Fitting a helical minibinder to a DUF2796 protein

A small alanine, flanked by an aspartate and a glutamate, lies on the sheet that forms most of this binding site. It belongs to the target, a DUF2796 domain-containing protein from Hyphomicrobiaceae. All structures and binding outcomes described here were computed, and none came from an assay.

Target sequence: MFTGLAAAIFVLVSPAAADEAQHRQLGPHVHGQGTLDIAIEGKKISMELVAPGMDIVGFEHIATTDAQKEAVEKAKAKLTDVLSVFKLPAAANCKADAANVESRKETHHPGDKDDDDDDKPGAPQHSEFHATYTITCDAPESVTGMETVYFTNFAGAQLLNVNVTTSKGQTQAQMTRAKPTLDLAGVM

Starting binder, 68 residues: NIEELQREIIRYRIYIARAKLYINILKEQGGAASPAEIAYYEKLLAEYQREKAKVEEEYEREKAKEQQ

This is the structural model for those sequences.
Amino acid sequence: MFTGLAAAIFVLVSPAAADEAQHRQLGPHVHGQGTLDIAIEGKKISMELVAPGMDIVGFEHIATTDAQKEAVEKAKAKLTDVLSVFKLPAAANCKADAANVESRKETHHPGDKDDDDDDKPGAPQHSEFHATYTITCDAPESVTGMETVYFTNFAGAQLLNVNVTTSKGQTQAQMTRAKPTLDLAGVM
Amino acid sequence: NIEELQREIIRYRIYIARAKLYINILKEQGGAASPAEIAYYEKLLAEYQREKAKVEEEYEREKAKEQQ
Repeated sequence: MFTGLAAAIFVLVSPAAADEAQHRQLGPHVHGQGTLDIAIEGKKISMELVAPGMDIVGFEHIATTDAQKEAVEKAKAKLTDVLSVFKLPAAANCKADAANVESRKETHHPGDKDDDDDDKPGAPQHSEFHATYTITCDAPESVTGMETVYFTNFAGAQLLNVNVTTSKGQTQAQMTRAKPTLDLAGVM
Repeated sequence: NIEELQREIIRYRIYIARAKLYINILKEQGGAASPAEIAYYEKLLAEYQREKAKVEEEYEREKAKEQQ
């Protein structure tokens, strides 16, 4: 009965972890897939969302028309309202303390600028959305799951790769359009 | 700017939580984990905590400028 050990928590802490967010940004840009990193310590939840522009607004170039710019601003407003998008149990009594959302060009370390190829004809200029959040919950032990309307709000989004770290453990899970939920009881 | 500093603080909180958990896992494995490996990650944790403190100081300085 106890031989069915959970899928191994294999997310290694990299020795160069100061660049870990930048390492994630260096990976292949996959349409329909975003990442959601979550850390829960005491009453505080820290979250970071990174998603392709295609997922959020249906295009991934930098917005140039008024309609495209409006779509970006509406998406930022939706993502700023974090607890409406990523719903936590009411019993946890959570409040969003900070939300910072930006749409930006996909960026690289300064070493990527040895050659100014950004101006080449046909060179892709990919946009991404990057959000960070601080949430305080009065009863964090009640944060046993999450339900999201992310896929309903953002039609291009198909998958979120979620990494959750607590003092008790770490879990790696996926939220999808078909299953827009997380079970956190095992790490709370 | 203040928003960028807040983003950095949140990233460091995530990194710190991961480092703390990994150190605890290594210590619970007993003799399987080398003291050198634990020391490496404890040094990395301390570096994250120092860098977060620097960003927090800059954040407070920028907030104070806005209130003048």

In the starting model, the binder's first helix lay across the sheet, with I14 resting on that alanine, target A39. Each trial altered the best design so far and was compared with it.

Trial 1 made the mutation R7Q, and predicted binding deteriorated. Binder R7, early in the first helix, had formed a salt bridge with target E102 and leaned on T132. Glutamine can make hydrogen bonds but has no charge, and the variant could not be placed on the target with confidence. The salt bridge probably helped to hold this particular design in position.

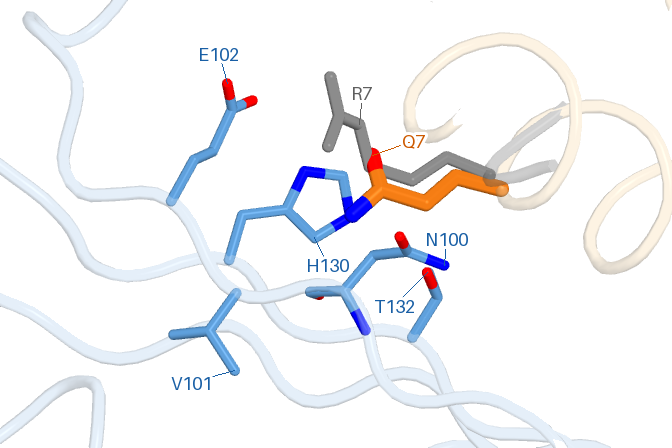
R7Q laid onto the earlier pose near target E102 and T132, with the old side chain gray, the new one orange and target residues blue. Only one of the repeated predictions is pictured each time, with dashes for its possible hydrogen bonds; some don't hold up in repeat predictions, and the text doesn't count them.

Trial 2 combined R11H/I14Q/L21S, and the predicted outcome was a large loss of affinity. Binder R11 had paired with target E48, I14 had covered D37, A39 and S46, and L21 had rested against T165, G169 and Q170. The variant had no reliable pose. Giving up a charge and two nonpolar side chains plausibly weakened the helix face, although their separate effects were unknown.

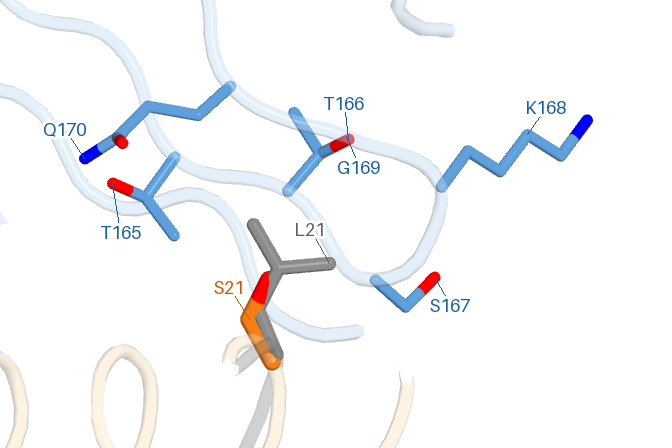
L21S laid onto the earlier pose beside target T165, G169 and Q170.

In trial 3, variant R13Q showed a large predicted affinity loss. Binder R13 had looked awkward beside the like charge of target K44, but it also lay against that lysine and hydrogen-bonded to T134. With glutamine, no convincing pose emerged. Arginine's reach and packing apparently outweighed any repulsion.

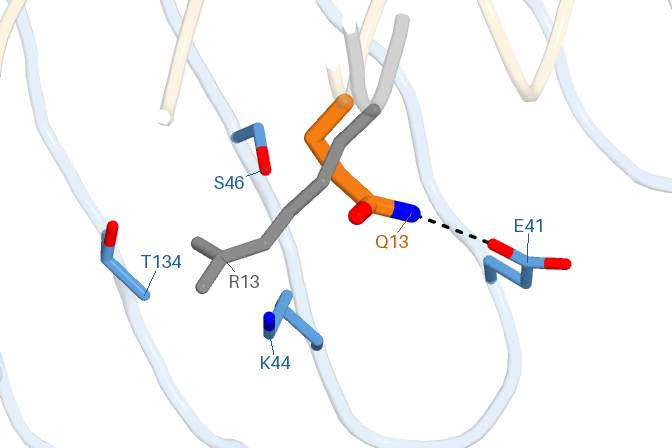
R13Q with target E41, K44, S46 and T134.

With R7E in trial 4, predicted binding deteriorated sharply. The mutation replaced the binder's salt bridge to target E102 with a second negative charge, and the pose became uncertain. Repulsion would explain why glutamate fared worse here than neutral glutamine.

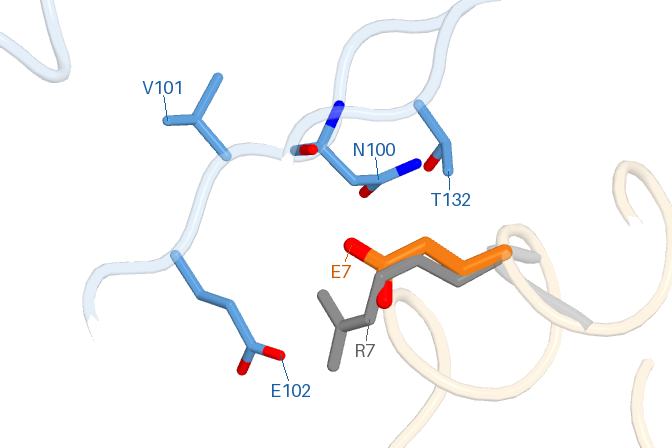
R7E laid onto the earlier pose near target N100, E102 and T132.

Trial 5 tested A17I, for which a loss of affinity was predicted. Binder A17, midway along the first helix, had touched target E41. Isoleucine kept that contact and reached A39, while binder Y40 gained a hydrogen bond to target D19. These additions did not explain the loss, though a branched side chain may have been crowded so close to the sheet.

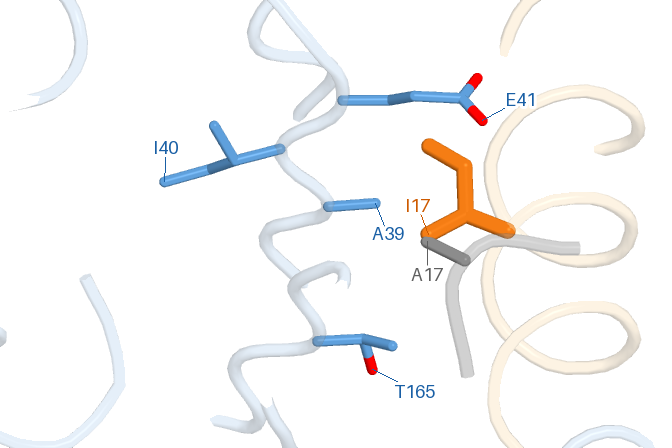
A17I with target A39 and E41.

Variant E3D/A17S/Y40N, in trial 6, gave a large predicted affinity loss. Binder E3 had lain against target N100 and A17 against E41, whereas Y40, in the second helix, had no lasting target contact. No dependable pose was found. All three replacements favor helices less than the originals, so the binder's own fold may have suffered.

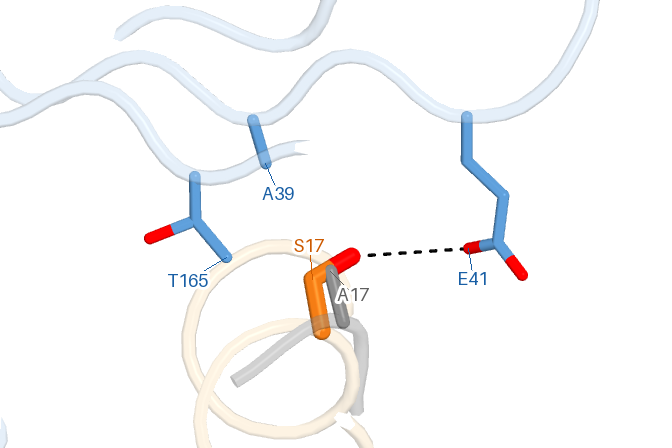
A17S with target A39, E41 and T165.

Trial 7 introduced Y48W, and predicted binding improved. Binder Y48, in the second helix, had only grazed target A18. Tryptophan settled against P15, in a helical stretch near the target's N terminus, and binder I25 picked up target I9. Proline rings pack well on aromatic faces, so the broader indole probably supplied a better surface. Y48W was carried forward.

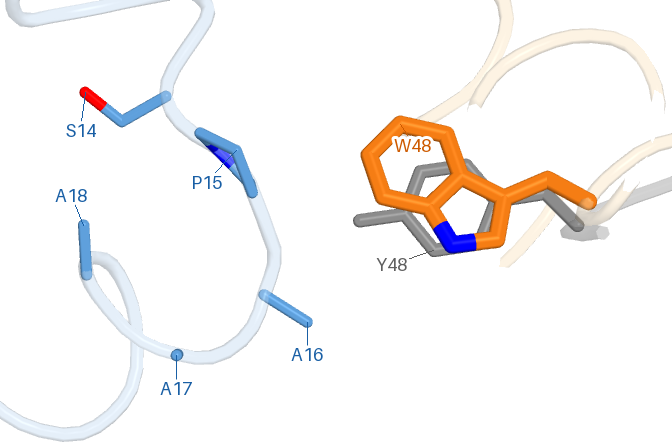
Y48W with target P15 and A18.

Trial 8 made the same exchange nearby, Y41W, and the predicted outcome was a loss of affinity. Binder Y41 already touched target P15, and tryptophan did likewise. Binder A17 gained contact with target E41, while I25 left target I9. The contacts offered no clear cause, but the larger ring found no additional partner.

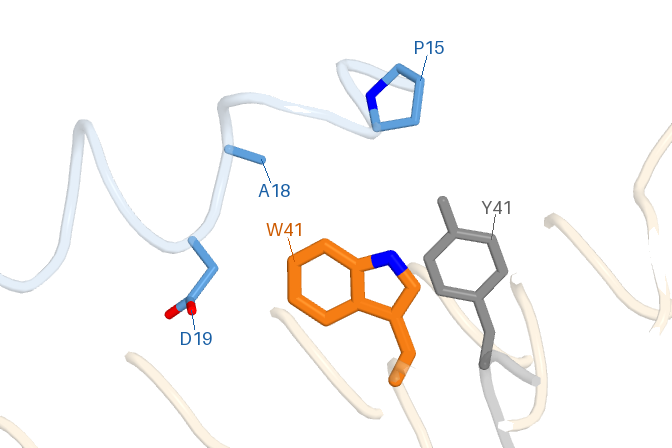
Y41W with target P15, A18 and D19.

In trial 9, variant I10V/R18Q/A19S showed a predicted affinity gain. Binder I10 had touched target S46, T132 and Y133, of which valine kept only T132. At binder position 18, glutamine gave up arginine's salt bridge to target D37 but stayed against T165. Neither alanine nor serine at 19 had a steady partner, and binder I25 again left target I9. These lost contacts did not account for the gain, and no single mutation could be credited. All three were kept.

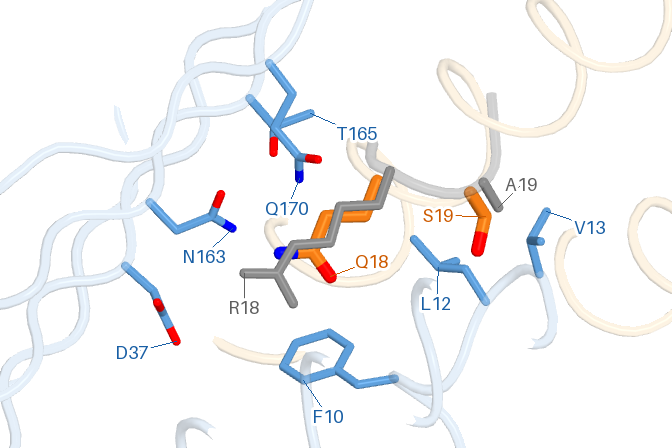
R18Q and A19S with target V13, D37 and T165.

With Q18L in trial 10, predicted binding deteriorated greatly. Leucine retained glutamine's contact with target T165 and added L12. The pose shifted, bringing binder Y15, I25 and L44 against target A18, L5 and V13, respectively. More nonpolar contact therefore did not ensure a better design. A polar side chain may better suit this spot near target D37 and T165.

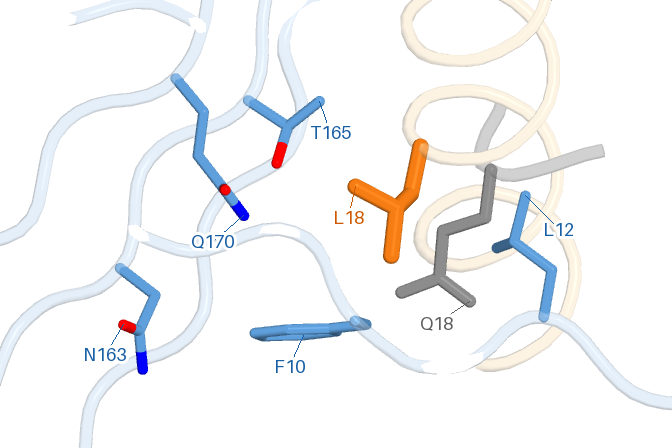
Q18L with target F10, L12 and T165.

Trial 11 combined Q6H/I14Y/L21S, with a large loss of affinity as the predicted outcome. Binder Q6 had touched target A98 and N100, I14 had sat over A39, and L21 had covered T165, G169 and Q170. The variant's placement was uncertain. Tyrosine may have been too bulky against the sheet and serine too small to replace leucine, but neither was tested alone.

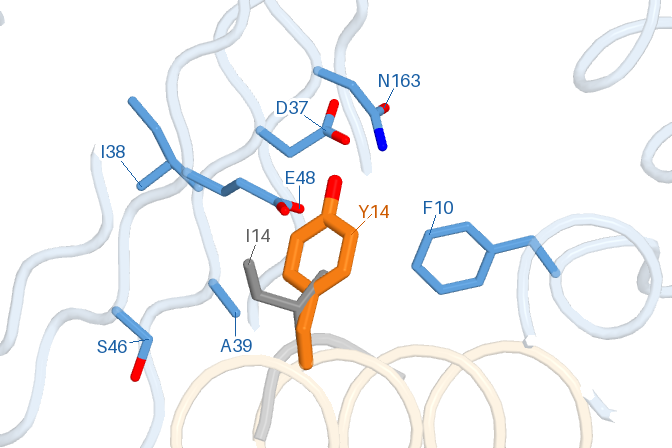
I14Y laid onto the earlier pose over target D37, A39 and S46.

Variant Q6E/R7Q/N24K, in trial 12, gave a predicted affinity gain. The pose shifted, and binder position 6 exchanged packing on target A98 and N100 for a hydrogen bond to N100. Binder Q7 lacked the old salt bridge to target E102, but stayed on T132 and hydrogen-bonded to R104 and the backbone of N100 and H130. Lysine at binder position 24 reached the backbone of target S167, in a loop where asparagine had found no partner. Binder I14 also gained target M47.

R7Q alone had lowered predicted binding in the starting design, so its effect may depend on its neighbors and the pose. Here the amide, both a donor and an acceptor, joined a network that plausibly made up for the salt bridge. The gain belonged to the three mutations together, and all were carried forward.

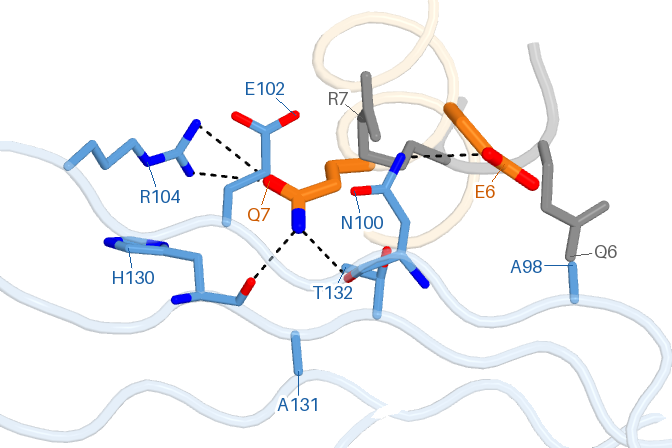
R7Q and Q6E with target N100, E102, R104, H130 and T132.

Trial 13 tested R11K, and predicted binding remained essentially unchanged. Binder R11 had formed a salt bridge with target E48 while lying near the like charge of R104. Lysine simply packed against E48, and binder Q7 lost its bond to the target H130 backbone. Losing attraction and repulsion together may have left the balance level. Arginine stayed.

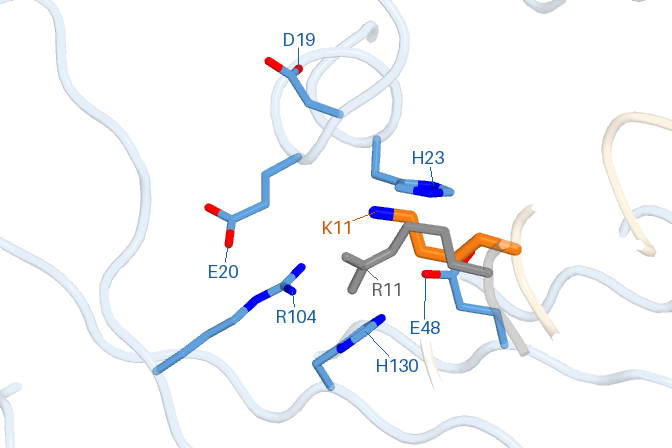
R11K with target E48, R104 and H130.

Trial 14 made E3W/E6P/I14R, and a large loss of affinity was predicted. Binder E3 and E6 had both engaged target N100, and I14 had covered D37, A39, S46 and M47. No trustworthy pose remained. Proline tends to disrupt a helix, and arginine put a long, charged group where a compact nonpolar one had fitted. Either could have contributed, as could the bulky tryptophan.

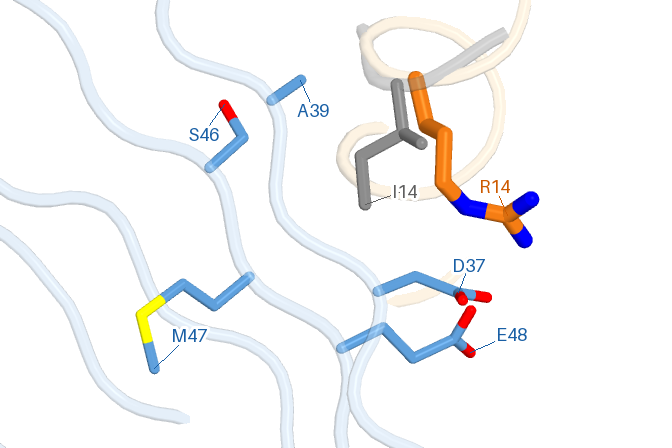
I14R laid onto the earlier pose over target D37, A39, S46 and M47.

In trial 15, variant Y41Q showed about the same predicted affinity. Binder Y41 had rested on target P15, whereas glutamine made no steady contact. The pose shifted, and binder S19, which had come to touch P15, also let go. Since neither enlarging nor removing the ring helped, position 41 seemed to contribute little to the interface. Tyrosine was retained.

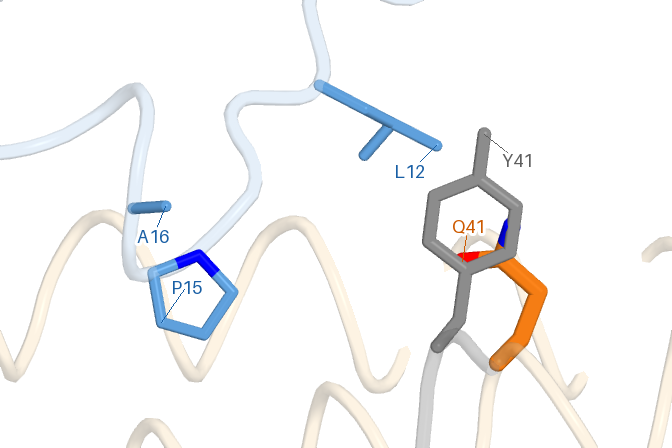
Y41Q with target L12, P15 and A16.

With Y15E/Q18M/S19A in trial 16, predicted binding deteriorated. Binder Y15 had only brushed target Q22, and glutamate found no partner. Methionine at 18 stayed on target T165, while alanine at 19 lost serine's contact with P15. The result fitted the idea, suggested by Q18L, that position 18 prefers a polar residue, but the other mutations could equally have been responsible.

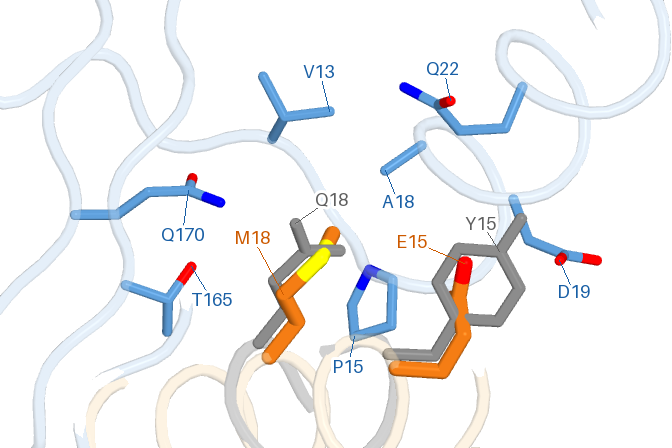
Q18M and Y15E with target P15, Q22 and T165.

The best design overall came from trial 12. It carried Q6E/R7Q/I10V/R18Q/A19S/N24K/Y48W, had a confidently modelled interface, and was predicted to bind far better than the start.

Final binder: NIEELEQEIVRYRIYIAQSKLYIKILKEQGGAASPAEIAYYEKLLAEWQREKAKVEEEYEREKAKEQQ

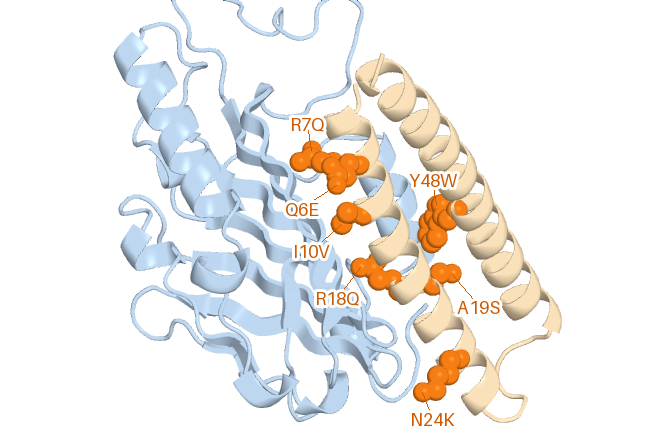
The final complex, with the target pale blue, the binder pale orange and side chains that differ from the start as orange spheres.

The predictions favored a helix lying across the target's sheet, with nonpolar I14 over target A39 and L21 against T165, G169 and Q170, although these binder residues were only ever changed in combination. They favored binder R13 beside target K44 and T134, a small residue at 17, and polar glutamine at 18. Arginine or lysine served at binder position 11 opposite target E48, and binder K20 paired with target E41. As a set, binder E6, Q7 and K24 provided hydrogen bonds around target N100 and to the S167 backbone. On the second helix, tryptophan at 48 suited target P15.

The predictions disfavored added bulk at binder positions 17 and 41, leucine at 18, glutamine at 13, and, in the starting design, an acid at 7 facing target E102. They also argued against choosing mutations merely to add contacts, since several variants touched more of the target yet were predicted to bind less well.